# Redesigning a minibinder against a Synechococcus esterase-family protein

The target was an esterase/lipase/thioesterase family active site protein from Synechococcus sp., possibly a single domain of it.

Target sequence: MLDFLSDGLTHQGWRVVRFEFPYMARQSSTGRRTFPDKLSVLLDAYRSVVEVLNKDIQQPLLIGGKSMGGRIASLLANSLYNDDLIQGVVCLGYPFHPLKKPDQLRTEHLGSFSAPMLIVQGERDPMGGREEVDNYVLSDQIQIRWISDGDHSFSPRKRSGFTVKQNLDQAIRCVDVFMNDVCNR

Starting minibinder: MERVSFRFGDKKKSIVFSSNSKDKDVNIYRFTLDGFLIEVQQRRDLPDSDPQYFLVFDSFDELLR

Backbone model:
């Protein structure tokens, strides 16, 4: 998914920058599974990357990620936005709650959001589907764009009449529109 | 030569070029910045003088899960 979306956005003229979280770098180097780092470590790593990139780029960034990566970006958003380091946030498949635990919401910080944010979400995402999320109270700064019959990876059921490619192309269009609007292009 | 230069914001980076892109219209640059492995993907025809817009994603890849 991320490779397809990154390629699509690159063809729209965006310079797409990616990095690895520390626990993924350890897994790649050892060949053994590692547990994800504590939330505070992931937050520190992401913040450090944004600050380091800003030193070289000196333009406000659009930041985001898929699932946990997008959640991490959203948790940093108000601080980074108030410091003029970012212009907005994009989350691809926000993990509103853990699988099978719909009462454990990860939405507290989304209620008073100051940065523009786009959530691109599959309608049948098991971590937060359309029927659940329509009942949530979220900041006016947060736009949600629904991917037809999509799961957590935007994959539709075969019987839906939608294809994975159609859903991923729609996700690319939603992100491109949002980023153009934020940058006044 | 193995080394190439590319512009990243206001800086010029000199790296060993490593492109895994199968798309001939796209360059992929990989380098380390303050201990982080960074990957920049951009169109080959994009002029340096154009405004640069960056989207920073974590590198969760389906192949790494």
């Amino acid at each position: 998914m991320l490779d397809f979306l990154s390629d699509g956005l690159t063809h729209q003229g965006w310079r797409v920058v990616r990095f690895e979280f520390p626990y993924m770098a350890r897994q790649s180097s050892t060949g053994r599974r590692t547990f994800p780092d504590k939330l505070s470590v992931l937050l520190d790593a992401y913040r450090s990357v944004v600050e380091v990139l800003n030193k070289d780029i000196q333009q406000p960034l659009l930041i985001g990620g898929k699932s946990m990566g997008g959640r991490i970006a959203s948790l940093l958003a108000n601080s980074l936005y108030n410091d003029d380091l970012i212009q907005g946030v994009v989350c691809l498949g926000y993990p509103f709650h853990p699988l099978k635990k719909p009462d454990q919401l990860r939405t507290e910080h989304l209620g008073s959001f100051s940065a523009p944010m786009l959530i691109v979400q599959g309608e049948r995402d098991p971590m937060g589907g359309r029927e659940e999320v329509d009942n949530y109270v979220l900041s006016d700064q947060i736009q949600i764009r629904w991917i037809s019959d999509g799961d957590h990876s935007f994959s539709p059921r075969k019987r839906s009449g939608f294809t994975v490619k159609q859903n991923l192309d729609q996700a690319i269009r939603c992100v491109d529109v949002f980023m153009n609007d934020v940058c006044n292009r | 030569m193995e080394r190439v230069s590319f512009r990243f914001g206001d800086k010029k980076k000199s790296i060993v070029f490593s492109s895994n892109s199968k798309d001939k219209d796209v360059n992929i640059y990989r380098f380390t910045l303050d201990g982080f492995l960074i990957e920049v993907q951009q169109r080959r025809d994009l002029p340096d003088s154009d405004p640069q817009y960056f989207l920073v994603f974590d590198s969760f890849d389906e192949l790494l899960r």

All structures and binding effects described here were computed, not measured.

## 1. F8E/F36Y/L55Y

The binder mutations F8E/F36Y/L55Y were predicted to destabilize the complex severely. Phe8 had rested against target Leu53 and Ile57, Phe36 against target Val49, and Leu55 against target Leu62, Ile63 and Met179. Charge and bulk probably suited these nonpolar sites poorly, but the variant could not be placed reliably. The starting design remained the template.

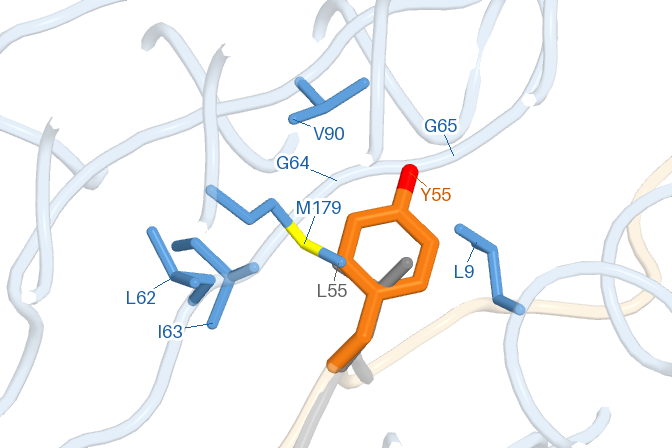
L55Y near target Leu62, Ile63 and Met179, with the old side chain gray, the new orange and target residues blue. These views use one predicted model apiece and draw its polar contacts as dashes; the description keeps to bonds found in a majority of the models.

## 2. F36E/L55F

With F36E/L55F, the modelled interaction became far weaker, and no dependable binding geometry emerged. Glutamate may have been a poor partner for target Ala45 and Val49, or phenylalanine too large for the Leu55 site.

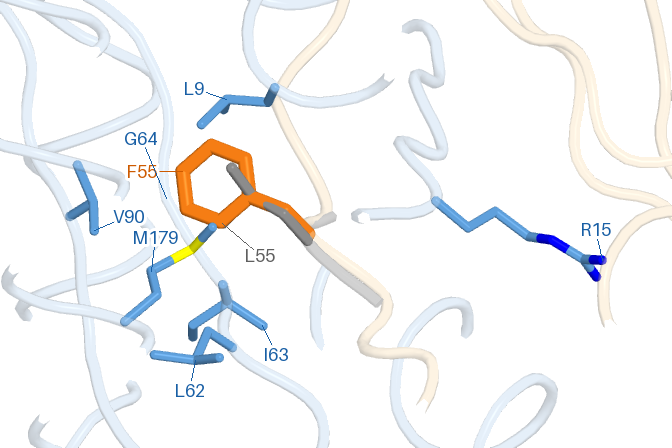
L55F near target Leu9, Leu62 and Met179.

## 3. E39Y/Q41L/F54D

E39Y/Q41L/F54D greatly weakened the modelled interaction and left the binder's position uncertain. Leucine could not keep Gln41's side-chain hydrogen bond to target Asp7, and aspartate put a charge where Phe54 had met target Val17, Ile57 and Leu61. Either could have contributed.

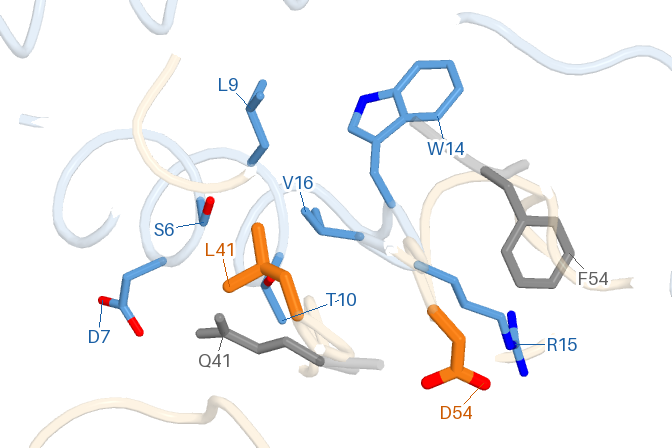
F54D and Q41L superimposed on the template's pose, with target Asp7, Thr10 and Arg15.

## 4. D10N/P51N/F60P

D10N/P51N/F60P was predicted to stabilize the complex and became the template. Asn10 kept the backbone bond to target Asp56 and added a hydrogen bond to target Gln58, while removing a negative charge beside Asp56, a plausible benefit. Asn51 stayed peripheral, and Pro60 gave up Phe60's packing against target Phe21, Tyr23 and Met24. Their separate contributions were unresolved.

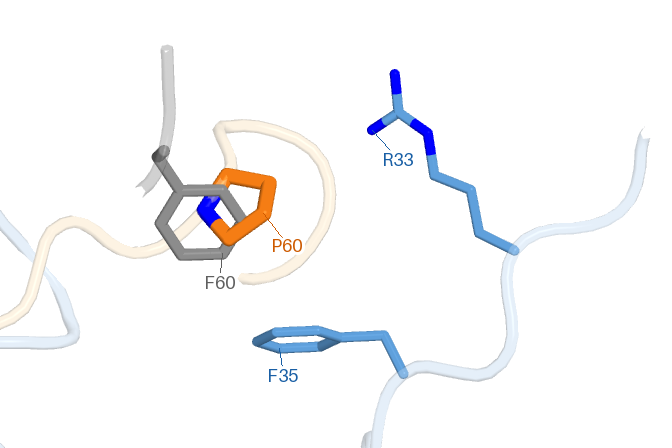
F60P with target Arg33 and Phe35, the earlier binder superimposed on the new pose.

## 5. G35N/L55R

G35N/L55R made the modelled interaction much weaker, with no trustworthy placement. In the new template, the binder's fifth strand was offset by one residue, seating Leu55 in Val56's former pocket among target Phe19, Leu53 and Ile63. Burying arginine there would probably be costly. Gly35 had only grazed target Pro22.

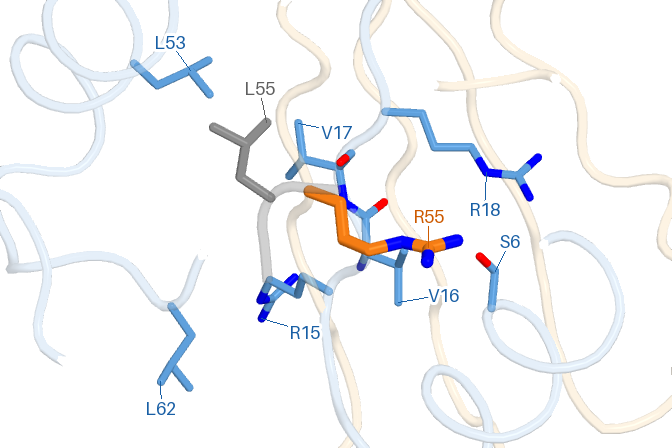
L55R overlaid on the template's pose, with target Val17, Leu53 and Leu62.

## 6. N10Y/L55W

A large destabilization was predicted for N10Y/L55W. Tyr10 traded the hydrogen bond to target Gln58 for packing. Trp55 retained only target Ile63 and lost the backbone bonds to target Tyr46, Leu62 and Gly64, suggesting that the indole was too large to let the strand seat.

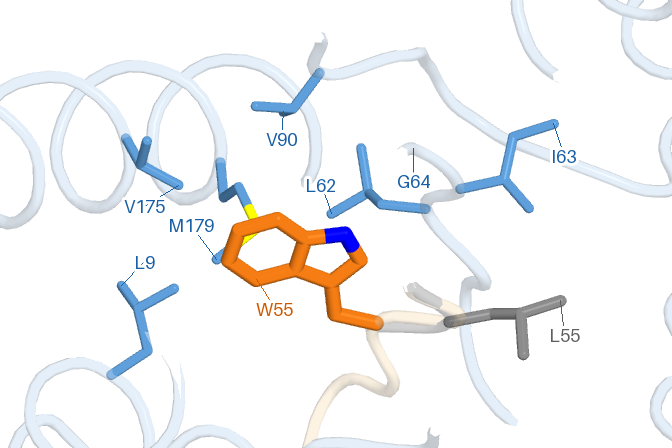
L55W near target Leu62, Ile63 and Gly64.

## 7. L46K/L55E

The modelled interaction weakened sharply with L46K/L55E, yielding no credible bound arrangement. Glutamate would have brought charge into Leu55's hydrophobic pocket, while Lys46 might have been repelled by target Arg15, which Leu46 had touched.

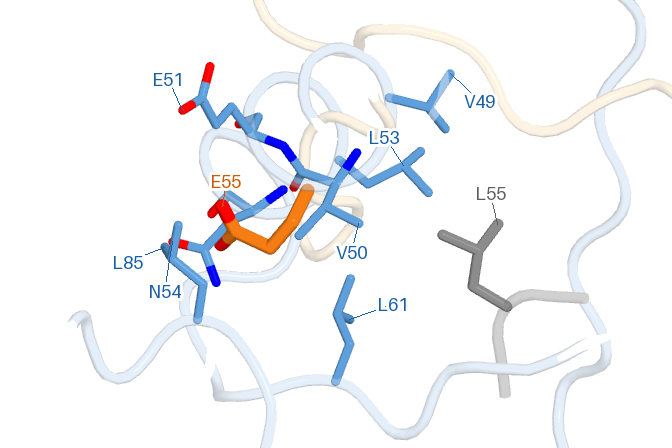
L55E overlaid on the template's pose, with target Val49, Val50 and Leu53.

## 8. L33V/Q52P/F54Y

L33V/Q52P/F54Y was predicted to destabilize the complex. Val33 still met target Val52, Pro52 gained packing around target Cys183, and Tyr54 hydrogen-bonded to the backbone of target Val90. Binder Leu46 and Asp50, however, lost contact with target Arg15. This mixed picture singled out no cause.

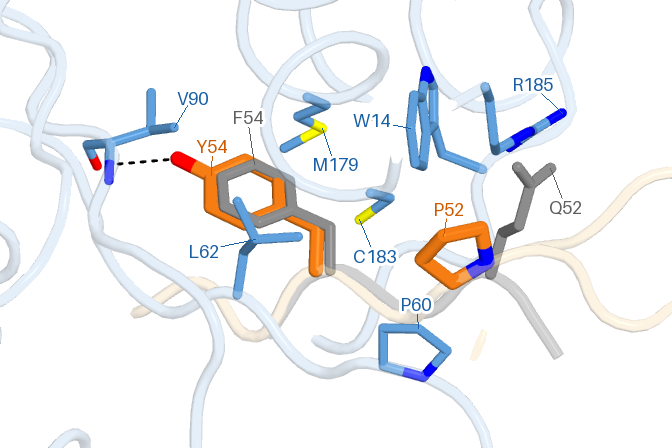
F54Y and Q52P with target Trp14, Val90 and Cys183.

## 9. D50S/Y53R

D50S/Y53R gave a weaker modelled interaction. The binder shifted, and Arg53 took over Gln52's packing against target Trp14 and its backbone pairing with target Arg15. Ser50 lacked Asp50's backbone bond to that arginine, and a new salt bridge from binder Lys11 to target Asp56 apparently did not compensate.

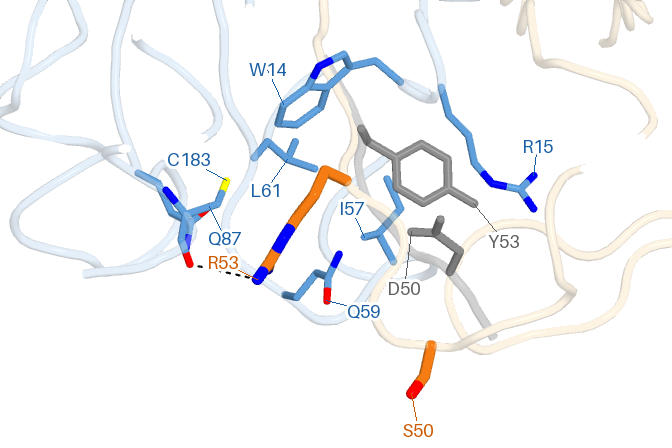
Y53R and D50S with target Trp14, Arg15 and Cys183.

## 10. I15V/L55V

The modelled interaction got stronger with I15V/L55V, and both mutations were carried forward. Val55 kept its packing against target Phe19, Leu53 and Ile63 and its backbone pairing with target Leu62 and Gly64. It reached less of the pocket than leucine, but its compact, β-branched shape may have suited the strand. Val15 had no persistent target contact, though it could have acted through the binder's fold.

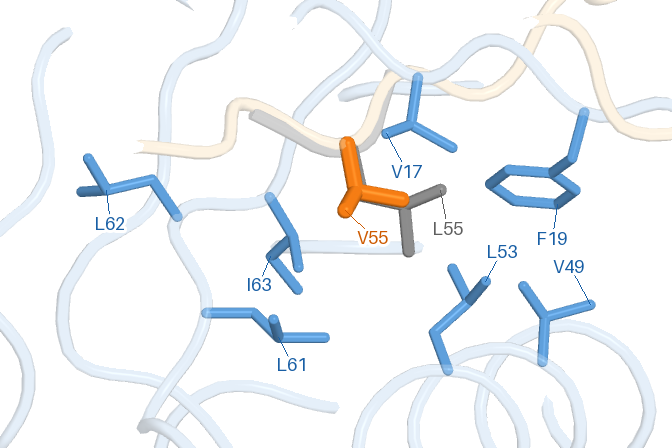
L55V among target Phe19, Leu53 and Ile63.

## 11. F36L/V56N

F36L/V56N destabilized the predicted complex. Leu36 lost Phe36's contacts with target Ser48 and Val49, settling against target Phe19 and Ala45. Asn56 kept the backbone pairing with target Val17 and Phe19, but a polar residue with low strand propensity was probably less suitable beside target Leu2.

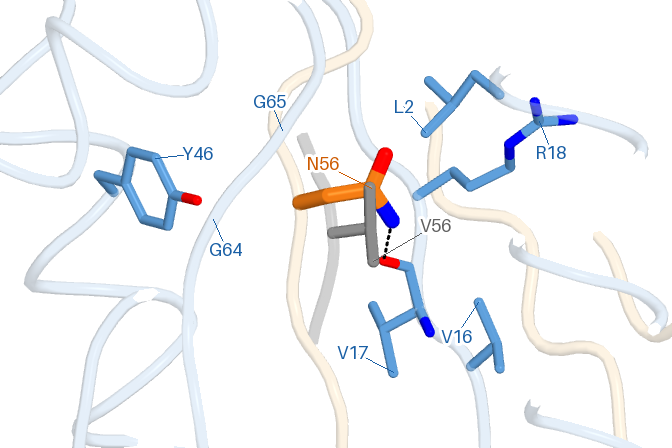
V56N near target Leu2, Val16 and Val17.

## 12. L33P/E39D/L63Q

For L33P/E39D/L63Q, the prediction was a far less stable complex without a well-defined geometry. Leu33 had covered target Val52, Glu39 had paired with the backbone of target Arg18, and binder Leu63 had touched target Phe35. Proline, lacking an amide hydrogen, may have disrupted the binder's third strand, though its effect was not isolated.

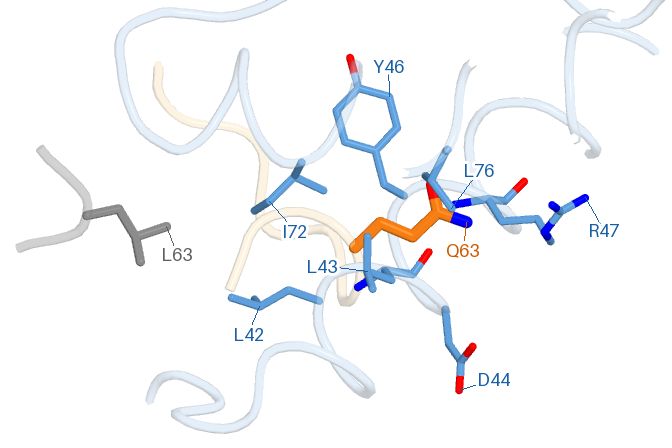
L63Q superimposed on the template's pose, with target Leu43, Tyr46 and Ile72.

## 13. E39D/D58Y

E39D/D58Y weakened the modelled interaction. Asp39 preserved the backbone pairing with target Arg18, but Asp58's salt bridge to that residue disappeared. The binder moved, placing Tyr58 among target Phe19, Phe21 and Tyr46, aromatic packing that seemingly did not offset the losses.

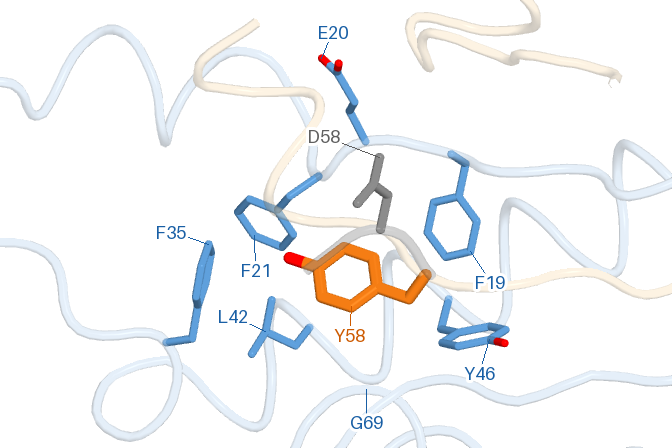
D58Y with target Phe19, Phe21 and Tyr46.

## 14. R43Y/F57A

R43Y/F57A left predicted stability essentially unchanged and was not adopted. Tyr43 still touched target His11 but no longer hydrogen-bonded to its backbone. Ala57 kept its pairing with target Gly64 and contact with target Phe19, Phe21 and Tyr46, suggesting that the ring was dispensable in this arrangement.

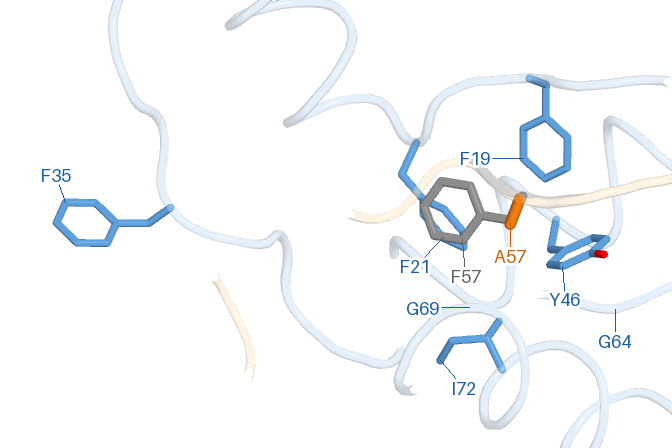
F57A near target Phe19, Phe21, Tyr46 and Gly64.

## 15. I38M/D50F/P60K

The complex was predicted to be destabilized by I38M/D50F/P60K. Met38 gained packing against target Phe19 and Leu53, and Phe50 against target Gly13. Lys60, however, lost the contacts that Pro60 made in this template with target Met24 and Phe35, which may have outweighed those gains.

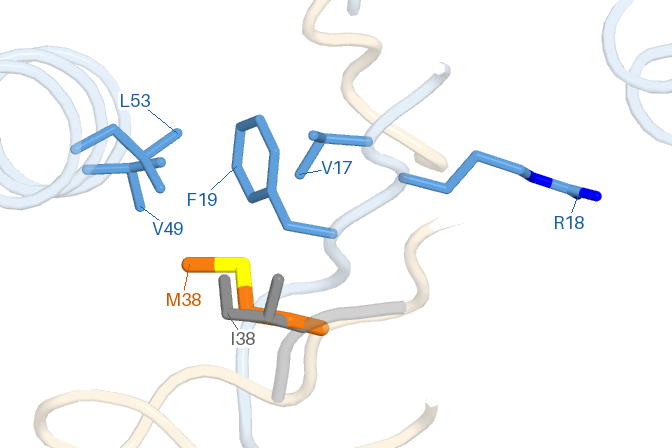
I38M near target Phe19 and Leu53.

## 16. Y53R/F54Y

Y53R/F54Y strengthened the modelled interaction and became the template. The fifth strand returned to its starting register. Arg53 lay against target Trp14 and hydrogen-bonded to target Asn180 and Asn184, while Tyr54 packed against and hydrogen-bonded to target Arg15. Each mutation had appeared in a variant predicted to be weaker, so the benefit probably depended on their pairing or on the surrounding sequence, which now included Val55.

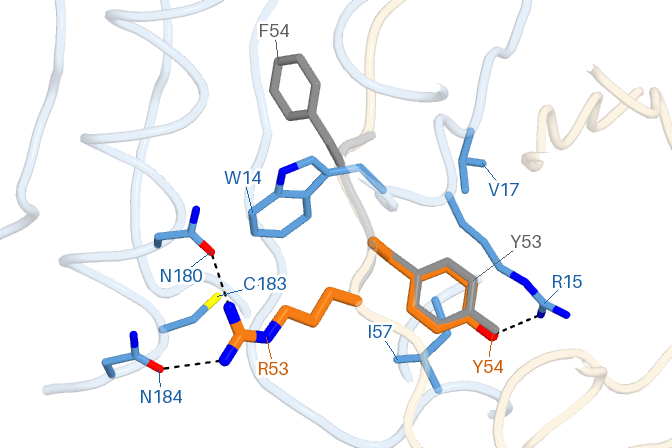
F54Y and Y53R with target Trp14, Arg15, Asn180 and Asn184.

## 17. F6P/V56T

F6P/V56T was predicted to destabilize the complex greatly. Pro6 lost Phe6's packing against target Arg15, and binder Arg7 and Asn10 lost their hydrogen bonds to the target, consistent with a distorted first strand. Thr56 kept its backbone bonds but brought a hydroxyl beside target Phe19 and Leu53, another possible penalty.

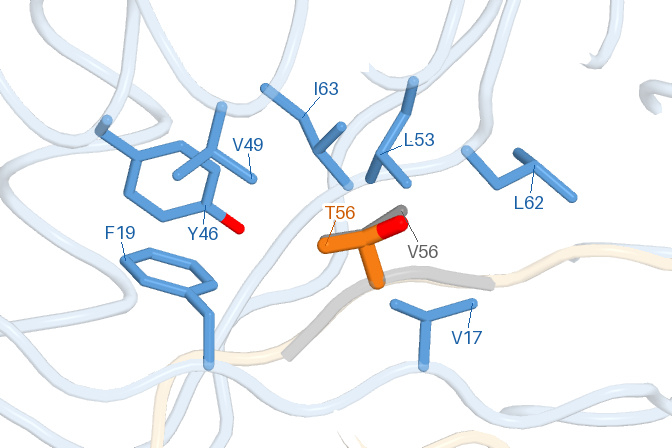
V56T among target Val17, Phe19 and Leu53.

## 18. Q42N/R65D

With Q42N/R65D, the modelled interaction got weaker, so the template stood. Asn42 still touched target Arg15 but lost the hydrogen bond, presumably because its side chain was shorter. Asp65 only brushed target Ser67 and His152, whereas Arg65 had made no lasting contact.

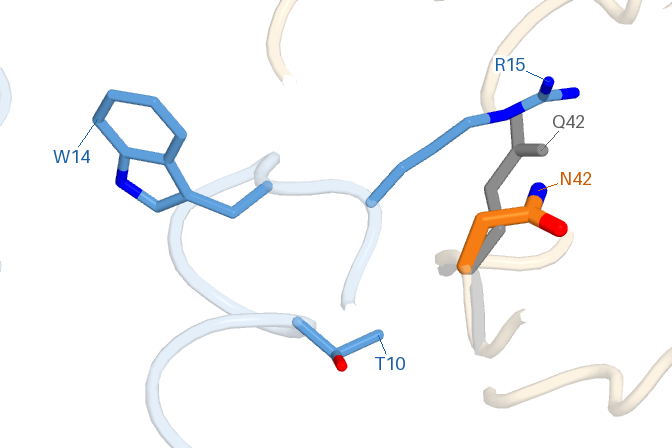
Q42N with target Thr10, Trp14 and Arg15.

## What this target wants from a binder

The best design was variant 16, carrying D10N/I15V/P51N/Y53R/F54Y/L55V/F60P. Its complex was confidently modelled and predicted to be far more stable than the starting one.

Final sequence: MERVSFRFGNKKKSVVFSSNSKDKDVNIYRFTLDGFLIEVQQRRDLPDSDNQRYVVFDSPDELLR

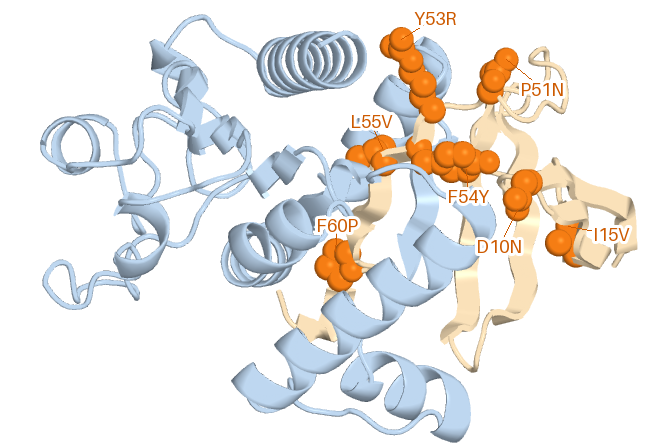
The final complex, with the target pale blue, the binder pale orange and side chains changed from the start as orange spheres.

The predictions favored an interface built on backbone pairing, with binder residues 53–59 running between target segments Arg15–Phe19 and Leu62–Gly64, and binder Glu39 and Gln41 pairing with target Arg18 and Val16. Binder positions 55 and 56 were best served by compact, hydrophobic valines. Beside them, Arg53 and Tyr54 together combined packing with hydrogen bonds.

The favored binder also surrounded target Arg15 with Phe6, Gln42, Asp48 and Tyr54. It laid hydrophobic Phe8, Leu33 and Phe36 along the target helix bearing Val49 and Leu53, with neutral Asn10 bonding at that helix's end.

Although no mutation was tested alone, the predictions argued against charged or aromatic residues at binder position 55, polar ones at 56, acids at 8, 36 or 54, and prolines at strand positions 6 and 33. Because the fifth strand could slip by a residue, its side chains were best judged by the pocket each occupied in the model.